The binder covers a patch of an ASCH domain-containing protein from an unclassified Streptomyces, where a strand and neighboring loops present aromatic rings, a proline, charged side chains and exposed backbone.

Target: MDSTTQTLYFHPAYLDAVRSGRKTTTVRFRDPVEPGPVRMVFESDDEVVLSGAVTGTTSRAVAELTDADAVADGFRDLAELQDRLRFHYPDIAPTDEVTVVHFRLTD

Starting binder: QDFVELTLSLVERNDRFRKVLSKRRNRRRFVDILRRARREGLSDQETLDRLLDLFLEVFKPDQADRFRIVYKHYEGQPREAIVGIANIFAQ

Co-folded model of the target and the binder:
């Protein structure tokens, strides 16, 4: 394993959205991610790994997320993003800080 | 909620941790760390450090690399660190 290449884990349901370019961010709670090259791992029966790069991060409260944030995350709207955050992070609250991680696929 | 109870809660509700710690050798080592923390009154940081040593050994190298990033990010904040370690696999 290259110690300079970070690995970022994704639910396999997001693979199509990431591959198609609909999902260019991932919103994370208490999961610090550094800019730079990443291996993007979609774990299912057959693991899929994509090459990418984290291009930047911004942080804001859950309550400050917008429909634009949701669309960049691959969802229809803010309500869907909020539902997914509660699914992934059952105890998350509107005042909790999340990090919007920007990424792109590379070769 | 004390650190031992928090750790148990996070591990129990996380499928990745449950799978790795379902192996008898790994689970015994995990439980022994928590029992010692209770019995000897170890600090949350001392307990986290022992847990991290176990996790770095028994998880895959790329997973262990993320644990190190989270650990460093939350230096001196063991409760935040253990939550962050579990959250690597939340999505």
């Amino acid at each position: 394993m290259d110690s300079t290449t970070q690995t970022l884990y994704f639910h396999p349901a997001y693979l199509d959205a990431v591959r198609s370019g609909r999902k260019t961010t991932t919103v994370r709670f208490r999961d610090p991610v550094e800019p730079g090259p990443v291996r993007m791992v979609f774990e299912s029966d057959d693991e899929v790994v994509l090459s990418g790069a984290v291009t930047g991060t911004t942080s804001r409260a859950v309550a400050e997320l917008t429909d634009a944030d949701a669309v960049a995350d691959g969802f229809r709207d803010l309500a869907e993003l909020q539902d997914r955050l509660r699914f992934h992070y059952p105890d998350i609250a509107p005042t909790d800080e999340v990090t919007v991680v920007h990424f792109r696929l590379t070769d | 909620q004390d650190f031992v109870e928090l750790t148990l809660s996070l591990v129990e509700r996380n499928d990745r941790f449950r799978k790795v710690l379902s192996k008898r050798r790994n689970r015994r080592r995990f439980v022994d760390i928590l029992r010692r923390a209770r019995r000897e009154g170890l600090s949350d940081q001392e307990t986290l450090d022992r847990l991290l040593d176990l996790f770095l050994e028994v998880f895959k190298p790329d997973q262990a690399d993320r644990f190190r990033i989270v650990y460093k990010h939350y230096e001196g904040q063991p409760r935040e660190a253990i939550v962050g370690i579990a959250n690597i696999f939340a999505q």

At the outset, the binder's fifth helix lies along target Q6, T7, Y9 and P32, while its sixth helix and tail reach target F29, R30, H88 and Y89. All structures and binding effects here are a model's predictions, presumably sensible but not measured. Each mutant is made from, and compared with, the best design so far, called the incumbent.

## Mutant 1: D62E

D62E is predicted to strengthen binding. The aspartate hydrogen-bonds to target Y9 and forms a salt bridge with target R39; the longer glutamate instead rests against target T7. Binder Q63 gains a hydrogen bond to Y9, and binder I69 reaches target E34, which may outweigh the losses. This mutant becomes the incumbent.

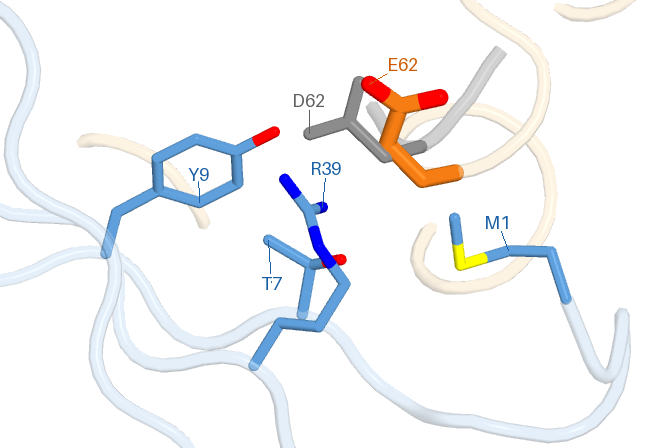
D62E near target T7, Y9 and R39, with the old side chain gray, the new one orange and target residues blue. Here and below, any dashes link polar atoms that lie close in one sampled model; the description keeps to bonds found in a majority of the models.

## Mutant 2: E62F and R66W

Predicted binding is far weaker with E62F and R66W, and no reliable pose emerges. Binder R66 normally pairs with target D31 and hydrogen-bonds to the backbone of target T7 and P32. Tryptophan cannot reproduce that network, though the phenylalanine may share the blame.

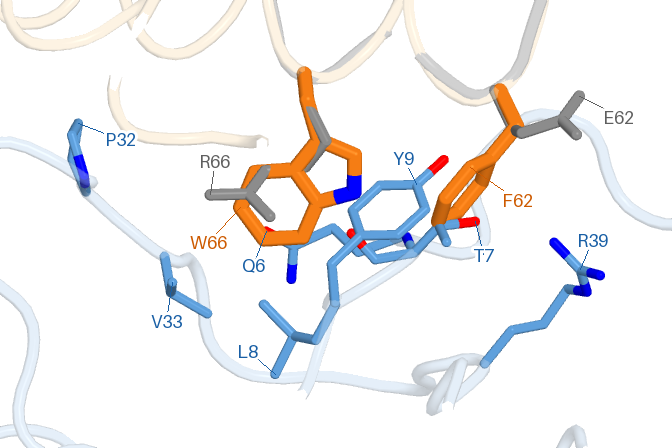
E62F and R66W, laid onto the earlier pose, near target T7, Y9 and P32.

## Mutant 3: H73K

H73K scores far below the incumbent. Lysine still touches target P32, but binder E62, Q63 and R66 each lose a contact with the target strand. A flat ring may seat against proline better than a flexible chain does.

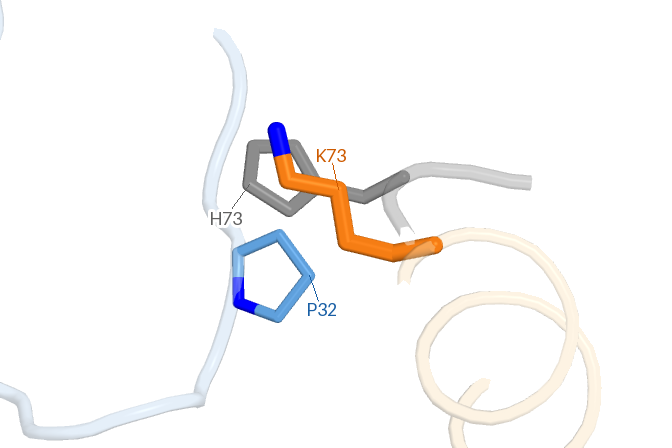
H73K beside target P32.

## Mutant 4: Y74I and A90M

Together, Y74I and A90M are predicted to be very harmful, leaving the placement uncertain. In the incumbent, Y74 covers target R30 and P32, and A90 sits by target H88 and Y89. Losing the broad ring is a plausible cause, but the two effects cannot be separated.

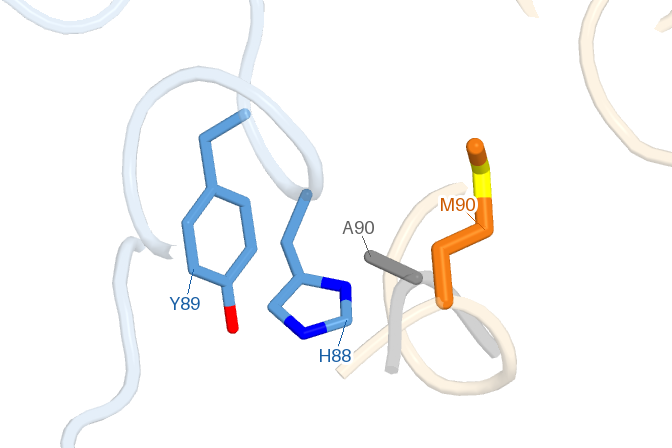
A90M, laid onto the earlier pose, near target H88 and Y89.

## Mutant 5: R66D

With R66D, predicted binding is sharply reduced, and the model cannot settle on a pose. Aspartate probably repels target D31, the arginine's partner, and cannot donate the hydrogen bonds that the target backbone accepts from arginine.

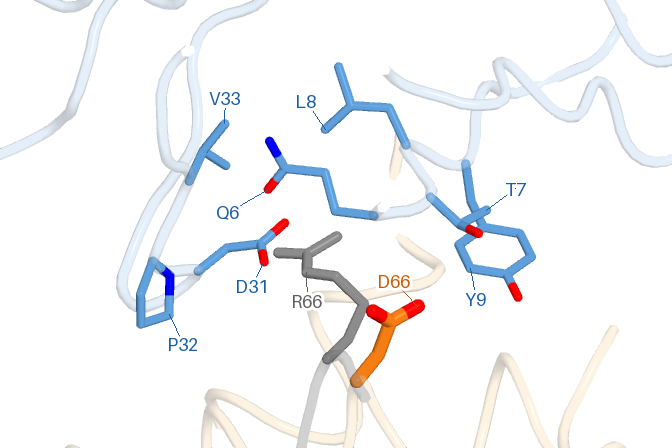
R66D among target T7, D31 and P32.

## Mutant 6: R13K, R66E and Q91M

The combination of R13K, R66E and Q91M scores far below the incumbent and has no dependable pose. Reversing the charge at binder position 66 is again suspect. However, methionine also lacks the amide of binder Q91, a residue hydrogen-bonded to target T26, V27 and Y89, and R13K alters the partner of target D91.

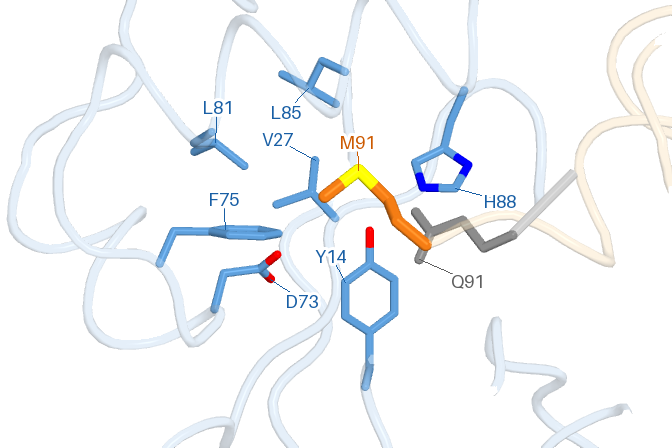
Q91M near target Y14, V27 and H88.

## Mutant 7: I88R

I88R is predicted to weaken binding greatly. Isoleucine lies against target Y9, whereas arginine only grazes target H88 and Y89. The binder shifts, and its Q63 loses the hydrogen bond to Y9. A long, charged side chain seems ill suited to this position.

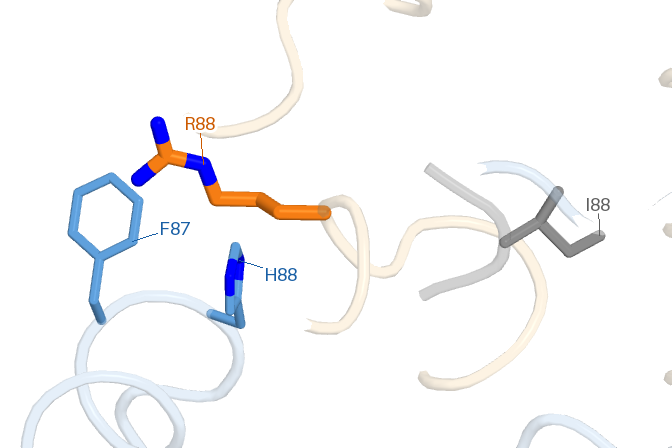
I88R near target F87 and H88, with the old binder laid onto the new pose.

## Mutant 8: R13N

Predicted binding is essentially unchanged by R13N. Asparagine gives up the salt bridge to target D91 and finds no lasting replacement, suggesting that this ion pair contributes little. The incumbent stays.

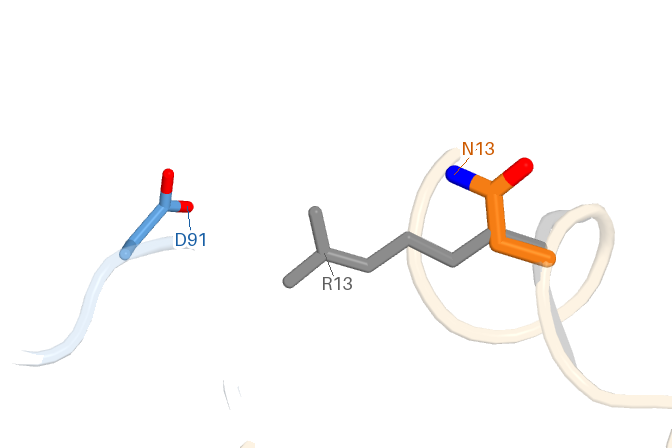
R13N and target D91.

## Mutant 9: I88V and A90Y

Predicted binding is improved by I88V with A90Y. Valine preserves the contact with target Y9. Where alanine reaches only target H88 and Y89, tyrosine also meets target Y9, F10, Y14 and R28. Binder Q91 trades its hydrogen bonds with target H11, T26 and V27 for one with H88, and binder E80 meets target R30.

Filling an aromatic pocket is the likely benefit, although neither mutation is tested alone. Both pass into the new incumbent.

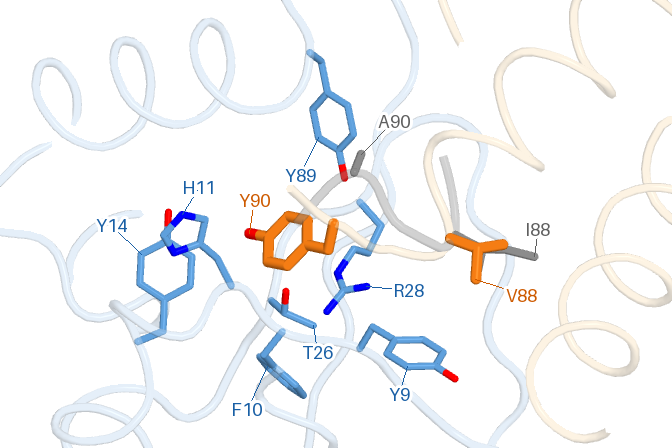
I88V and A90Y with target Y9, F10, Y14, R28 and Y89.

## Mutant 10: K72R

K72R is predicted to be harmless, but no real gain. Neither lysine nor arginine holds a consistent contact with the target here, and the mutation is not kept.

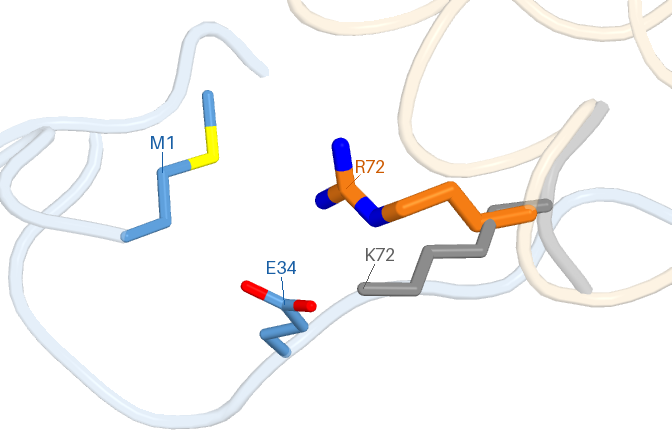
K72R near target M1 and E34.

## Mutant 11: K72R and A86V

Pairing K72R with A86V makes predicted binding much weaker. Neither position steadily touches the target, yet binder Q63 loses its hydrogen bond to target Y9, and binder Y90 loses target Y9 and F10. Since K72R alone is neutral, suspicion falls on the bulkier, branched valine, which may disturb the sixth helix.

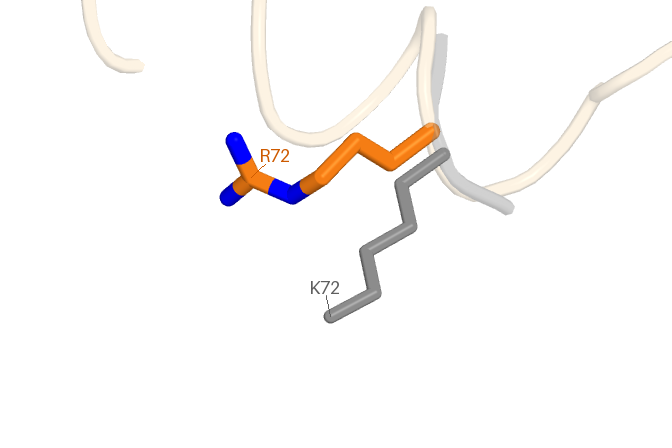
K72R, with no target residue close enough to draw.

## Mutant 12: Q63H and R66W

Q63H with R66W is predicted to be very harmful, and the model finds no convincing pose. The pair replaces both the glutamine bonded to target Y9 and the arginine bridging to target D31. Either could matter, though every replacement of binder R66 so far accompanies an uncertain pose.

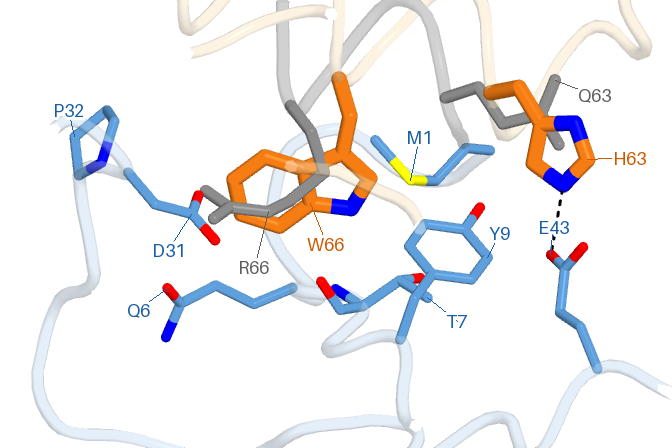
Q63H and R66W near target T7, Y9, D31 and P32.

## Mutant 13: E62Y, Y74Q and Y90E

The mutant carrying E62Y, Y74Q and Y90E scores far below the incumbent. The binder shifts, and its Y62 hydrogen-bonds to target E43 and E47. Binder Q74 keeps target R30 but loses P32, while binder E90 retains only target H88 from the pocket. The new polar contacts apparently cannot repay the lost ring packing, though no single mutation is isolated.

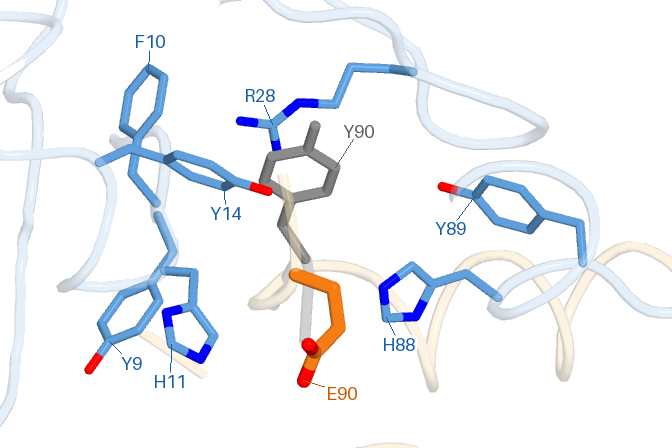
Y90E among target Y9, F10, Y14, H88 and Y89.

## Mutant 14: V88A

V88A is predicted to weaken binding. Alanine only brushes target Y9, against which valine sits firmly. Binder R66 now touches Y9 but loses its hydrogen bond to target T7, and binder Q63 loses its bond to Y9. Alanine seems too small to support this arrangement.

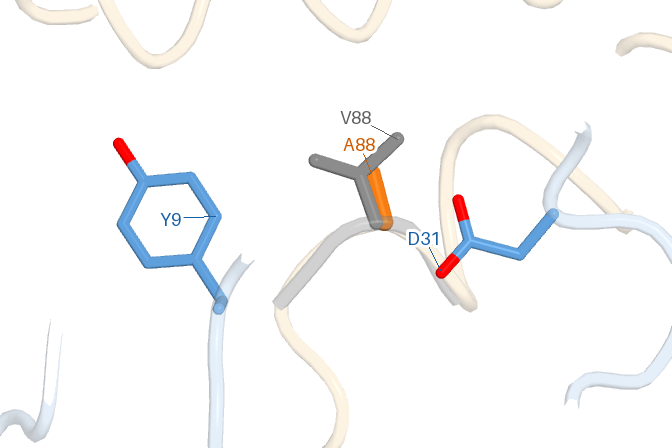
V88A between target Y9 and D31.

## Mutant 15: E80D and V88A

With E80D and V88A together, predicted binding is greatly reduced. The losses seen with V88A recur, while binder D80 keeps its contact with target R30 and adds a salt bridge. The drop exceeds that of V88A alone, so E80D appears costly here, for reasons the contacts do not reveal.

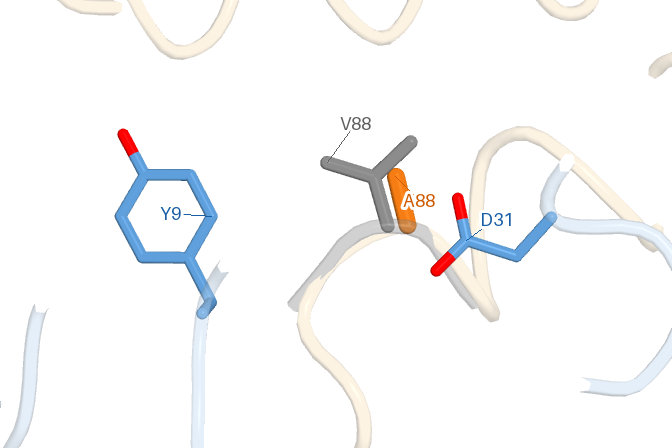
V88A near target Y9 and D31.

## Mutant 16: E62I

E62I scores below the incumbent. Isoleucine makes only glancing contact with target T7, Y9 and R39, and the hydrogen bond from binder Q63 to Y9 disappears. Glutamate's longer, unbranched chain may fit better against T7.

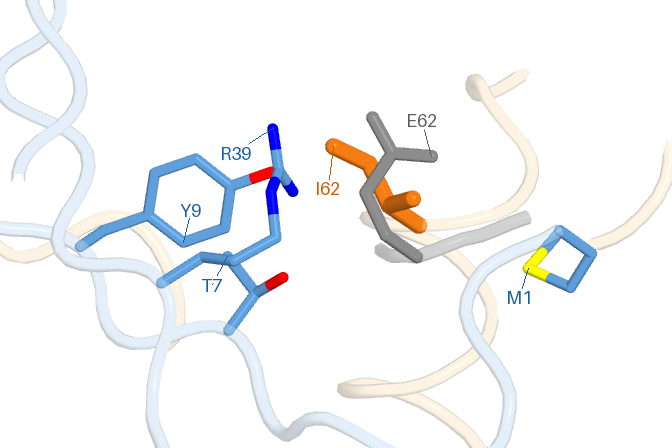
E62I near target T7, Y9 and R39.

## Mutant 17: N87R

Predicted binding is far weaker for N87R, with no trustworthy pose. The asparagine hydrogen-bonds to the backbone of target F29 and nestles against target Y89. Arginine is probably too long for that close fit.

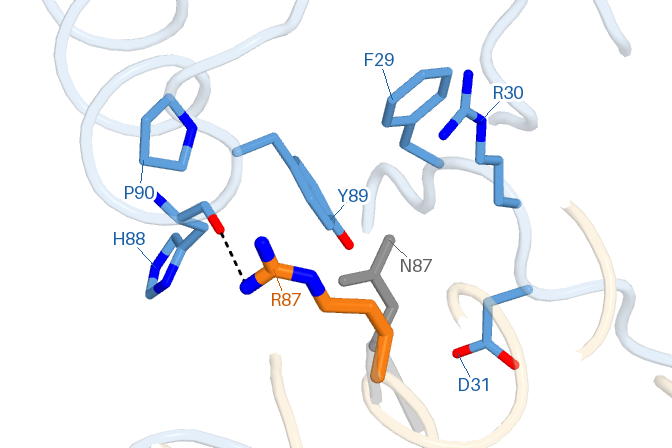
N87R near target F29, R30 and Y89.

## Mutant 18: D49E, K72R and E75G

D49E, K72R and E75G are jointly predicted to be helpful. Binder R72 now forms a salt bridge with target E34, while binder V70 leaves target P32. Binder positions 49 and 75 have no regular target contact before or after. K72R alone is neutral and makes no such bridge, so the other mutations may help position it. All three are kept.

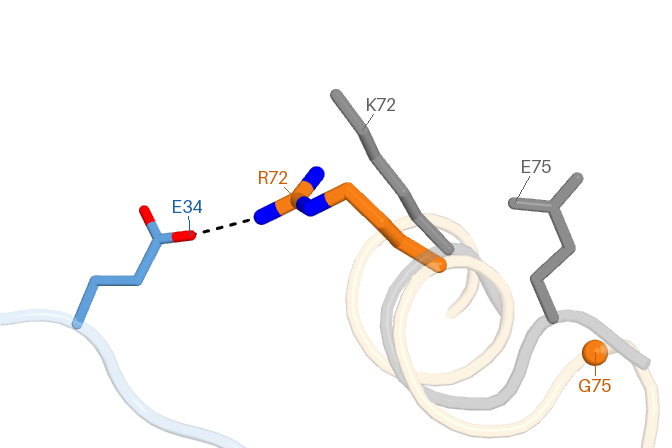
K72R and E75G with target E34.

## What the target wants

Mutant 18 is the best design overall, combining D49E, D62E, K72R, E75G, I88V and A90Y. It scores far above the start, and its interface is confidently predicted.

Final binder: QDFVELTLSLVERNDRFRKVLSKRRNRRRFVDILRRARREGLSDQETLERLLDLFLEVFKPEQADRFRIVYRHYGGQPREAIVGIANVFYQ

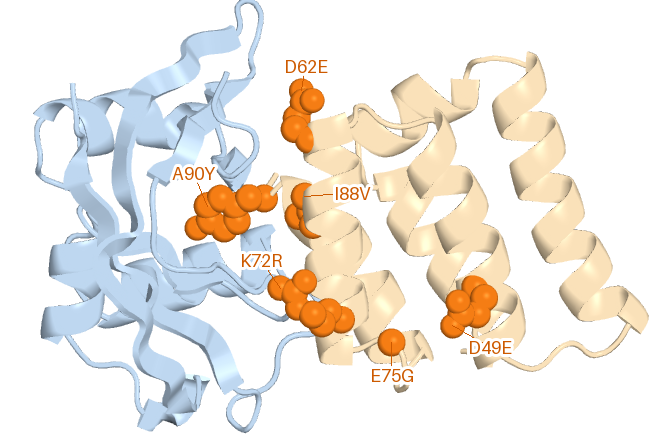
The final complex, with the target pale blue, the binder pale orange and side chains that differ from the start as orange spheres.

The predictions favor a binder that surrounds target Y9, with a branched hydrophobic residue at binder position 88 and glutamine at 63. That glutamine's hydrogen bond is missing from every lower-scoring mutant that retains a pose. They also favor tyrosine at binder position 90, filling the pocket of target F10, Y14, R28, H88 and Y89.

Elsewhere on the binder, the preferred residues are glutamate at 62 against target T7, arginine at 66 for target D31 and nearby backbone, rings at 73 and 74 over target P32, and a compact asparagine at 87 for the backbone of target F29.

The predictions argue against replacing binder R66, putting arginine at 87 or 88, shrinking 88 to alanine, and probably enlarging A86. Salt bridges alone are a poor guide: they can vanish without a predicted cost or appear in a mutant that scores lower.